Side-chain preferences of a minibinder against bleomycin resistance protein

The starting design is a helical minibinder of 91 residues that rests its third and fourth helices against the bleomycin resistance protein of Pseudomonadota. Every structure and outcome described here is a computed prediction, and binding has not been measured.

Target sequence: MEFNALYPEFLVRDLAQSLRFYSDTLGFKVEYVRPEEQFAFLSLQGAQLMLLQDNANTHSKTGDLDYPRGRGVNFSIRVPLLAPIEAALAGMGHPLRIPVRESWHRDGNRFHGEKQLWVMDPDGYLLRFVQSLGISGV

Starting binder sequence: SDDDDEEREKLLRRIRRVLRRIVKALDDDDDEEIRELAENLLENLDDKGRRLVRRVFVRAFQKIARRFGVEPAEKLSEIFEDALKEVARRQ

Here is the predicted structure of the unmutated complex.
Amino acid sequence: MEFNALYPEFLVRDLAQSLRFYSDTLGFKVEYVRPEEQFAFLSLQGAQLMLLQDNANTHSKTGDLDYPRGRGVNFSIRVPLLAPIEAALAGMGHPLRIPVRESWHRDGNRFHGEKQLWVMDPDGYLLRFVQSLGISGV
Amino acid sequence: SDDDDEEREKLLRRIRRVLRRIVKALDDDDDEEIRELAENLLENLDDKGRRLVRRVFVRAFQKIARRFGVEPAEKLSEIFEDALKEVARRQ
């Protein structure tokens, strides 16, 4: 496996719960785990992230981690298709942060379209899944 | 337990086998075969088994989208969700 230049680590309260969310619902691949450290390395469509269950001794804590965690940042992840993620979240009753919306962005003489699905994970980290809709207005 | 792990592994092998048949049916544009394969797989499973099927299929749909394009993969996702609803209705 080749590591990206950037792969964030999410400190989570319950690694098993987070793994069910990221792997079972969102379709992330678990590349490897270190169970003795309560750690997992995940990937989806080239994006990479780490999950680490924190405790009192976790040195990477930058302060109190009150819900929602990850305040002030969010993570955009491009995927080919939002539909199965949307359906899986709906099937488990997990709400979206905002309704799926479509937007078109001018790029010179053309418009690039995309759909976004915004969802908070169990600890409140905001994920933004992005599906390209191609180009229009040529 | 060892029995639970063995049953889960058997189910995973079946899910992967059915998924390969679904991909072949998608390549043949045979929506009815896809629906039948999905319903057959889901009908004989409890809720835990159906969640495992969804786990495998959600990941696979992204790969299918890259291989066959967005439209075929969206069709496959819709057929799968309809199969889930149909099997739930029969219970």

Binder helix 3 supplies most of the contacts. Its V58 and F61 lie against target P84, while Q62, A65 and R66 gather around target P80, with Q62 hydrogen bonding to the backbone of target L81. Binder R55 forms a salt bridge with target D24, R59 bonds to the target backbone at G27 and F28, and R54 leans on target A88. From helix 4, binder E74 and E81 reach target L81 and A87, respectively. All mutations are in the binder, and each trial is built on and compared with the baseline, the best design so far.

1. V58A+Q62V shortens the valine on target P84 and replaces the glutamine that touches target Q45, P80 and L81. The modelled interface deteriorates sharply, and the binder can no longer be placed with confidence. Alanine offers less packing surface and a valine side chain cannot hydrogen bond, so either mutation could be responsible.

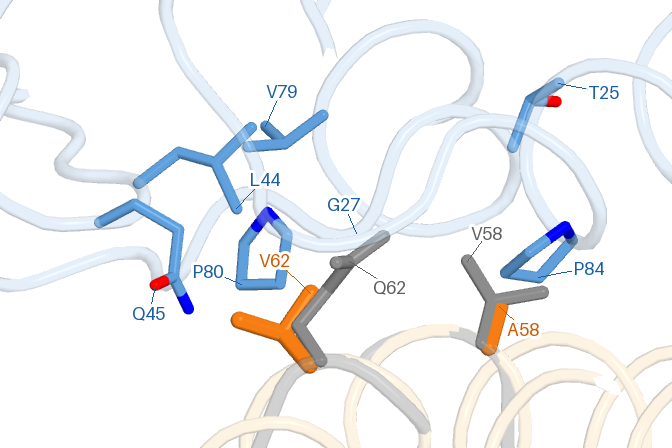
Q62V+V58A overlaid on the earlier pose near target Q45, P80 and P84, with old side chains gray, new ones orange and target residues blue. These views use one predicted model apiece and draw its polar contacts as dashes; the discussion ignores those that don't recur across predictions.

2. E74I puts a branched hydrocarbon in place of the helix 4 glutamate lying against target L81. The result is a large deterioration of the modelled interface, with no reliable binding position. Although isoleucine seems a natural partner for leucine, the reach or charge of glutamate may matter more here.

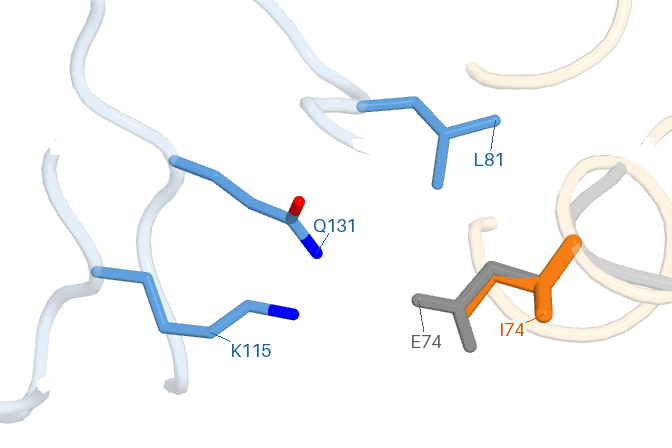
E74I overlaid on the earlier pose beside target L81, K115 and Q131.

3. R55Q+K63R+R66L+S77H alters the arginine paired with target D24, a lysine without a steady partner, the arginine on target Q45 and P80, and a serine grazing target A83 and P84. The modelled interface improves, and all four mutations enter the baseline. Binder Q55 hydrogen bonds to target D24, R63 brushes target Q45, L66 covers target P80, and H77 settles on target A83 and P84. Binder V58 and A65 gain target I85 and L81, respectively, while E81 loosens from target A87. Fuller packing around the two prolines is a plausible cause, though no mutation is isolated.

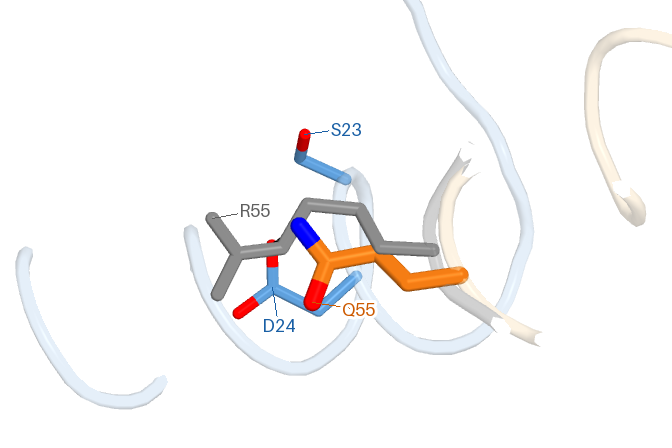
R55Q beside target S23 and D24.

4. In A25N+Q55R+Q62M+V70E, the old alanine has no steady contact, Q55 bonds to target D24, Q62 meets target P80 and the L81 backbone, and V70 skims target P80, L81 and Q131. Here the modelled interface deteriorates greatly. R55 restores the salt bridge, M62 spreads over target L44, Q45, V79, P80 and I85, and E70 bonds to target Q131. These additions apparently fail to offset losing the backbone bond and the packing just gained by binder V58 and A65.

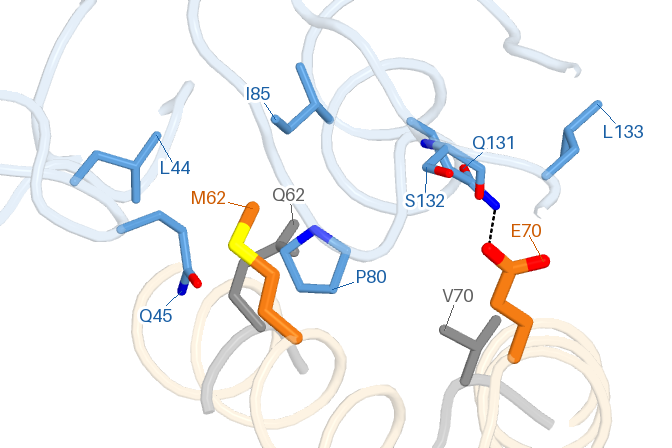
Q62M+V70E among target L44, Q45, P80, I85 and Q131.

5. E7A+D29G+Q55K+L66E changes two acidic residues outside the interface, the glutamine on target D24 and the leucine on target P80. The modelled interface is essentially unchanged, so the baseline stands. K55 forms a salt bridge with target D24, E66 only grazes target Q45 and P80, and binder Q62 adds packing against target L81. Gains and losses may cancel, or both positions may tolerate these residues.

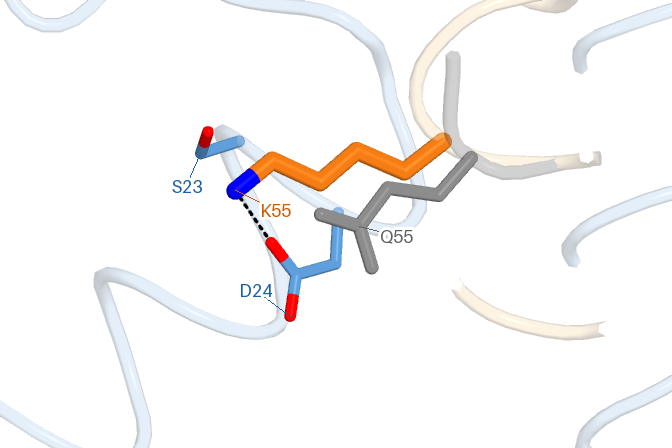
Q55K next to target S23 and D24.

6. Q55A trims the glutamine that hydrogen bonds to target D24 down to a methyl group. This improves the modelled interface and is carried forward. A55 still touches target D24, so the hydrogen bond is dispensable. Holding a flexible polar side chain in place, and stripping its water, may cost more than that bond returns.

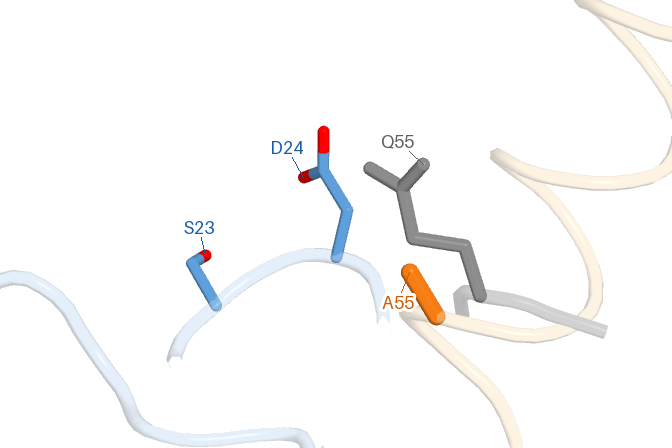
Q55A facing target S23 and D24.

7. A55Y+E74W+H77Y+E81W installs large aromatic rings where A55 meets target D24, E74 meets target L81, H77 covers target A83 and P84, and E81 just reaches target A87. A severe deterioration of the modelled interface follows, leaving no trustworthy arrangement of the two chains. The added bulk may keep the helices from seating, but the individual effects cannot be separated.

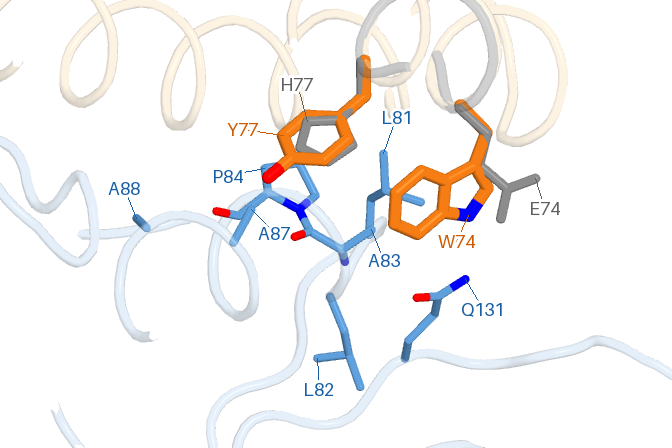
E74W+H77Y overlaid on the earlier pose near target L81, A83, P84 and A87.

8. H77Y alone exchanges the histidine on target A83 and P84 for tyrosine. The modelled interface deteriorates markedly. Y77 touches the same residues, so the contacts do not explain the loss. The site may suit the smaller ring of histidine or its particular polarity.

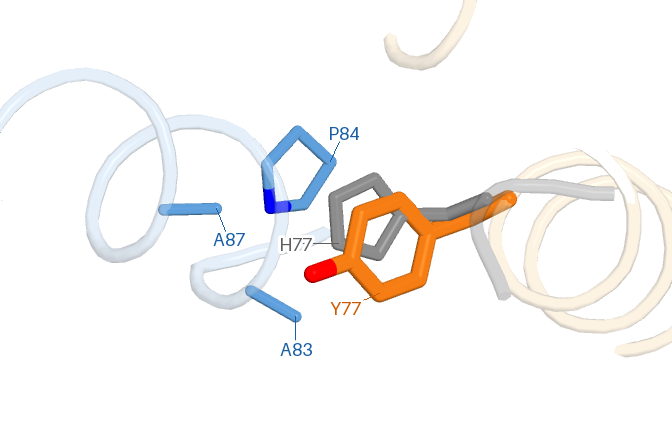
H77Y against target A83, P84 and A87.

9. Q62L replaces the glutamine that lies on target Q45 and P80 and bonds to the L81 backbone. The modelled interface deteriorates, though less steeply than in the preceding trial. L62 contacts target L44, Q45, V79, P80 and L81, while binder R54 gains a bond to the target A87 backbone and V58 reaches target L26. Leucine cannot reproduce the hydrogen bond of the amide, which appears to be worth more than the wider packing.

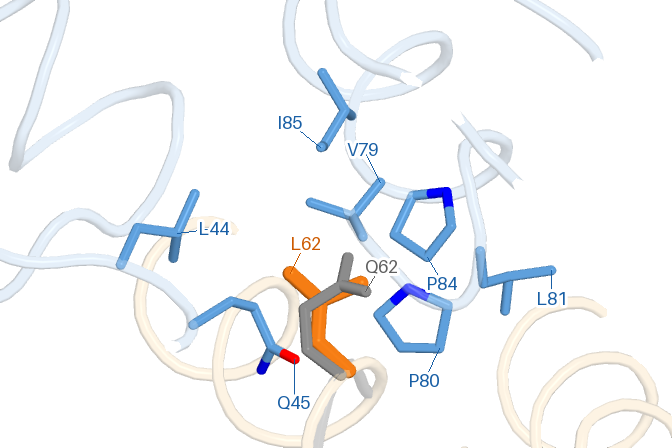
Q62L surrounded by target L44, Q45, V79, P80 and L81.

10. V58I+L66E+E74P+E81I affects the valine on target G27 and P84, the leucine on target P80, the glutamate on target L81 and the glutamate brushing target A87. The modelled interface deteriorates heavily, and the placement of the binder becomes uncertain. Proline may distort helix 4, and it also removes the glutamate whose replacement was costly in trial 2, although the other mutations may contribute.

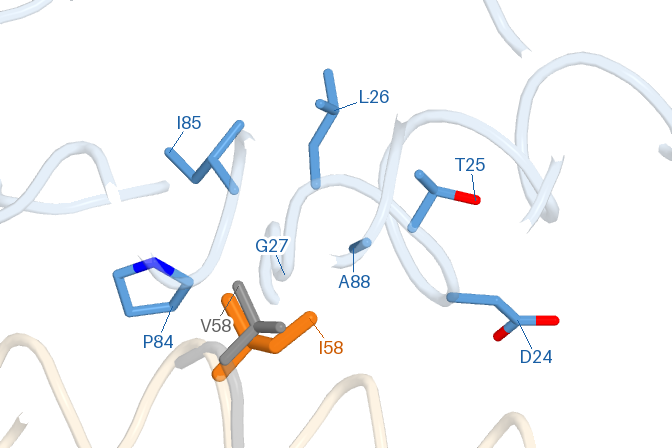
V58I amid target L26, G27, P84 and I85.

11. V58L+R59W enlarges the valine on target G27 and P84 and replaces the arginine that runs along target G27 and K29 and bonds to the F28 backbone. Together they make the modelled interface deteriorate sharply. L58 adds target T25, but W59 makes only glancing contacts and lacks the backbone bond. Binder R51, R54 and A55 lose target M92, A88 and D24, respectively, suggesting that the extra bulk lifts this end of helix 3.

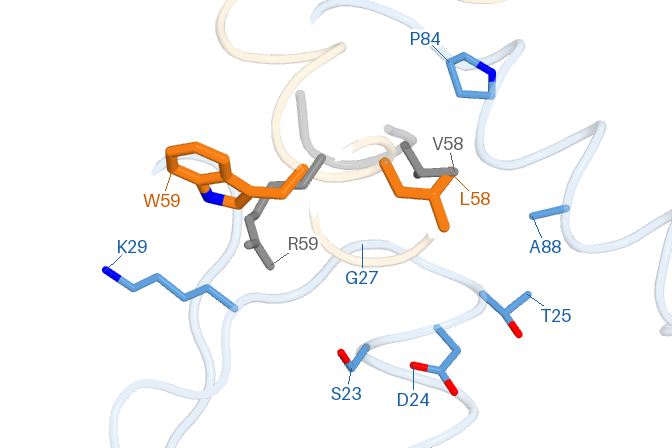
V58L+R59W near target T25, G27, K29 and P84.

12. A55N+R59W+Q62F+H77F changes the alanine on target D24, the residues bonded to the target backbone at F28 and L81, and the histidine on target A83 and P84. Deterioration of the modelled interface is severe, and no dependable complex emerges. Trading flexible backbone partners for rigid rings is a likely contributor, though no single mutation can be blamed.

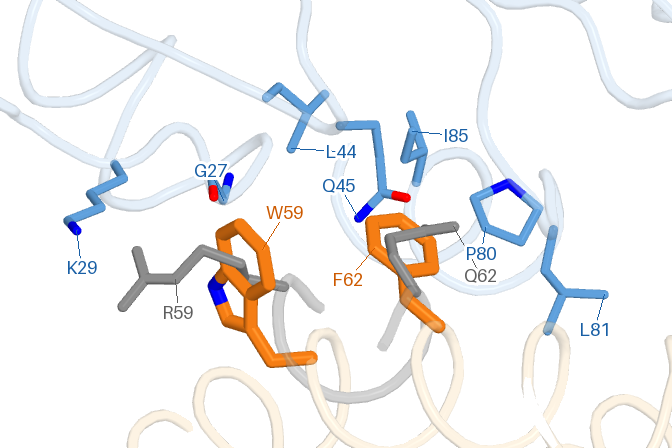
Q62F+R59W beside target G27, K29, Q45, P80 and L81.

13. F61L+A73G reduces the phenylalanine on target P84 and an alanine at the fringe of target L81. The modelled interface holds about level, and neither mutation is adopted. L61 keeps the proline contact, G73 remains marginal, binder V70 gains target L81, and R59 loses its bond to target F28. An aromatic ring therefore seems unnecessary for covering the proline.

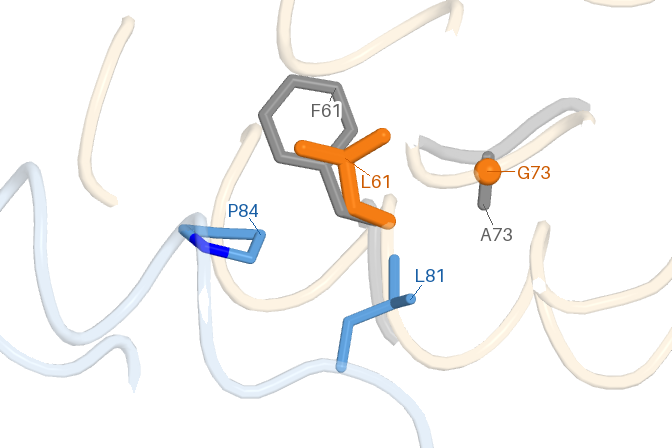
F61L+A73G with target L81 and P84.

14. A55S+V58T+A65S+E74D adds hydroxyls to the residues on target D24, on G27 and P84, and on P80, and shortens the glutamate on target L81. The modelled interface deteriorates greatly. S55, S65 and D74 keep their partners and T58 lies on target P84 and I85, so the contacts reveal little. Burying hydroxyls against nonpolar surface may be costly, as may the shorter reach of aspartate.

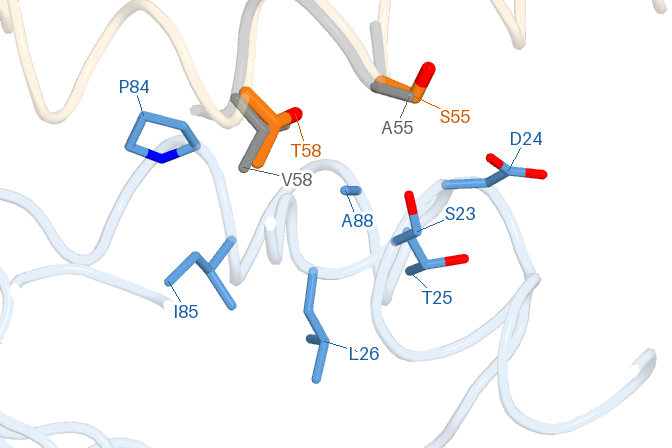
V58T+A55S near target D24, P84 and I85.

15. F61L+E78R replaces the phenylalanine on target P84 and reverses the charge of a helix 4 residue with no steady target contact. The modelled interface improves, and both mutations join the baseline. L61 stays on the proline and R78 finds no lasting partner, leaving the gain unexplained by contacts. Since F61L brought no benefit alongside A73G, R78 may help indirectly, through overall charge or helix stability.

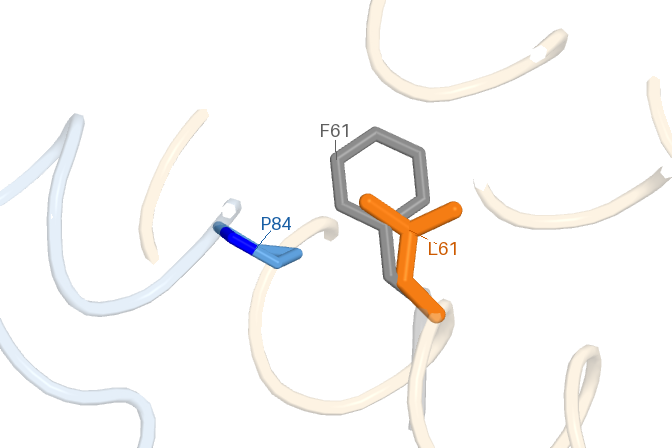
F61L against target P84.

16. E32A+A55R+V70E+K75E combines changes at two noncontacting positions with replacement of the alanine on target D24 and the valine on target L81. The modelled interface deteriorates so far that the binder has no well-defined position. A carboxylate beside the target leucine and a long arginine at binder position 55 are both plausible causes, and the same pair appeared in trial 4.

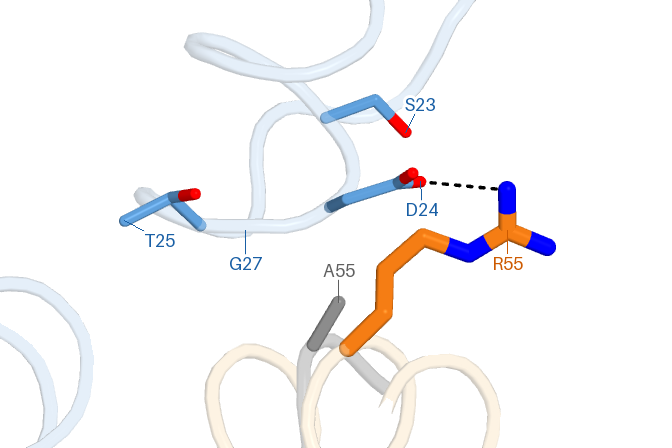
A55R near target S23, D24, T25 and G27.

17. D47E+A55R+L61F+R63K changes an aspartate lacking steady contacts, the alanine on target D24, the leucine on target P84 and the arginine skimming target Q45. There is a large deterioration in the modelled interface. R55 bonds to target S23 and pairs with D24, while binder R8 loses the salt bridge it makes with that aspartate in the baseline. The other mutated positions keep their contacts. R55 may merely displace an existing partner, although undoing F61L could also matter.

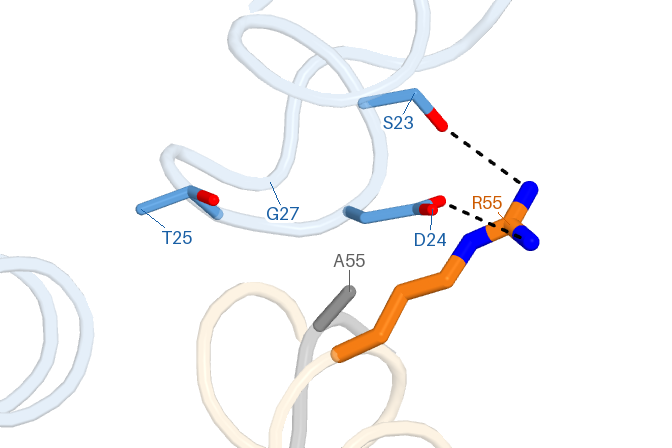
A55R alongside target S23 and D24.

18. L42F+A55R+R63K+L66E involves a helix 2 leucine outside the interface, the alanine on target D24, the arginine near target Q45 and the leucine on target P80. The modelled interface deteriorates steeply. R55 pairs with target D24, and E66 bonds to target Q45 instead of covering the proline. Binder R8, R51 and V58 lose target D24, M92 and I85, respectively. The recurrence casts suspicion on A55R, though R63K is also shared with the previous trial.

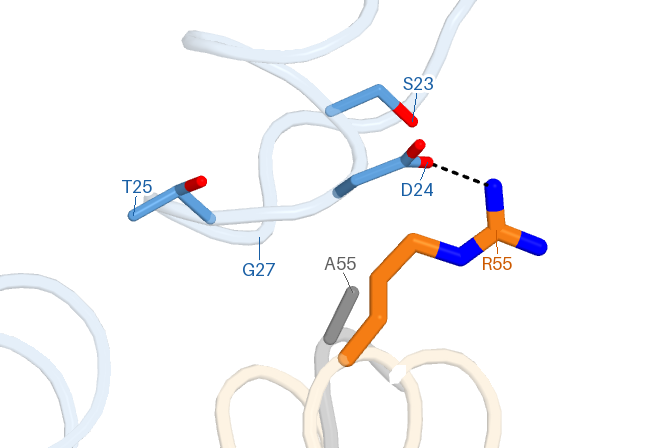
A55R with target S23, D24 and T25.

19. D27N+A73G neutralizes a helix 1 aspartate without a steady target partner and removes the methyl group that grazes target L81. No appreciable change occurs in the modelled interface, and the baseline is retained. N27 stays out of contact and G73 remains peripheral, suggesting that neither position contributes much.

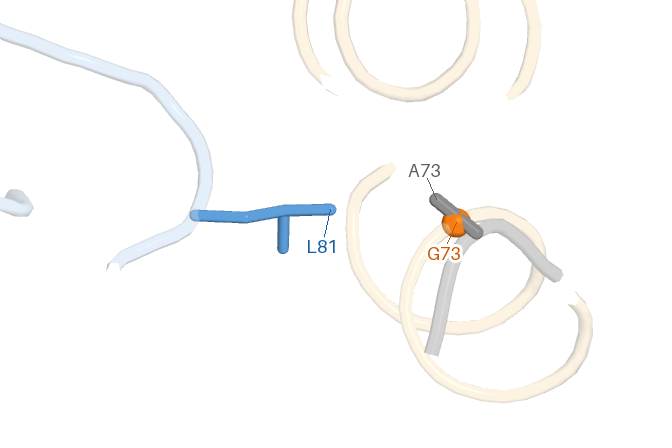
A73G beside target L81.

The best design is the baseline established in trial 15, which differs from the start by R55A+F61L+K63R+R66L+S77H+E78R. Its modelled interface is greatly improved over the starting one and is predicted with confidence.

Final binder sequence: SDDDDEEREKLLRRIRRVLRRIVKALDDDDDEEIRELAENLLENLDDKGRRLVRAVFVRALQRIALRFGVEPAEKLHRIFEDALKEVARRQ

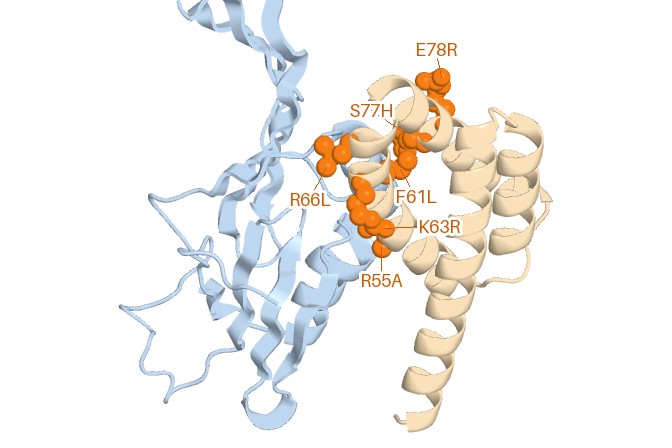
The final complex, with the target pale blue, the binder pale orange and side chains that differ from the start as orange spheres.

The predictions favor a binder that covers target P80, L81, P84 and I85 with modestly sized nonpolar side chains, here V58, L61, A65, L66 and V70. Every variant that alters binder V58 fares much worse, although none alters it alone, whereas positions 61 and 66 allow some variation. Beside this patch, long polar side chains engage the target backbone, with binder Q62 bonding to target L81 and R59 to target G27 and F28. Single mutations support glutamine over leucine at binder position 62, glutamate over isoleucine at 74, histidine over tyrosine at 77, and alanine over glutamine at 55. In the best design, target D24 pairs with binder R8, while binder R51 and R54 rest on target M92 and A88.

The predictions disfavor giving up the backbone bond of binder Q62 for more hydrophobic contact. With less certainty, because the mutations come in groups, they also disfavor large rings at binder positions 59 and 62, hydroxyls in the nonpolar patch, glutamate at 70 and a return to arginine at 55. On this surface, a close fit is expected to serve binding better than added bulk or a salt bridge from binder position 55.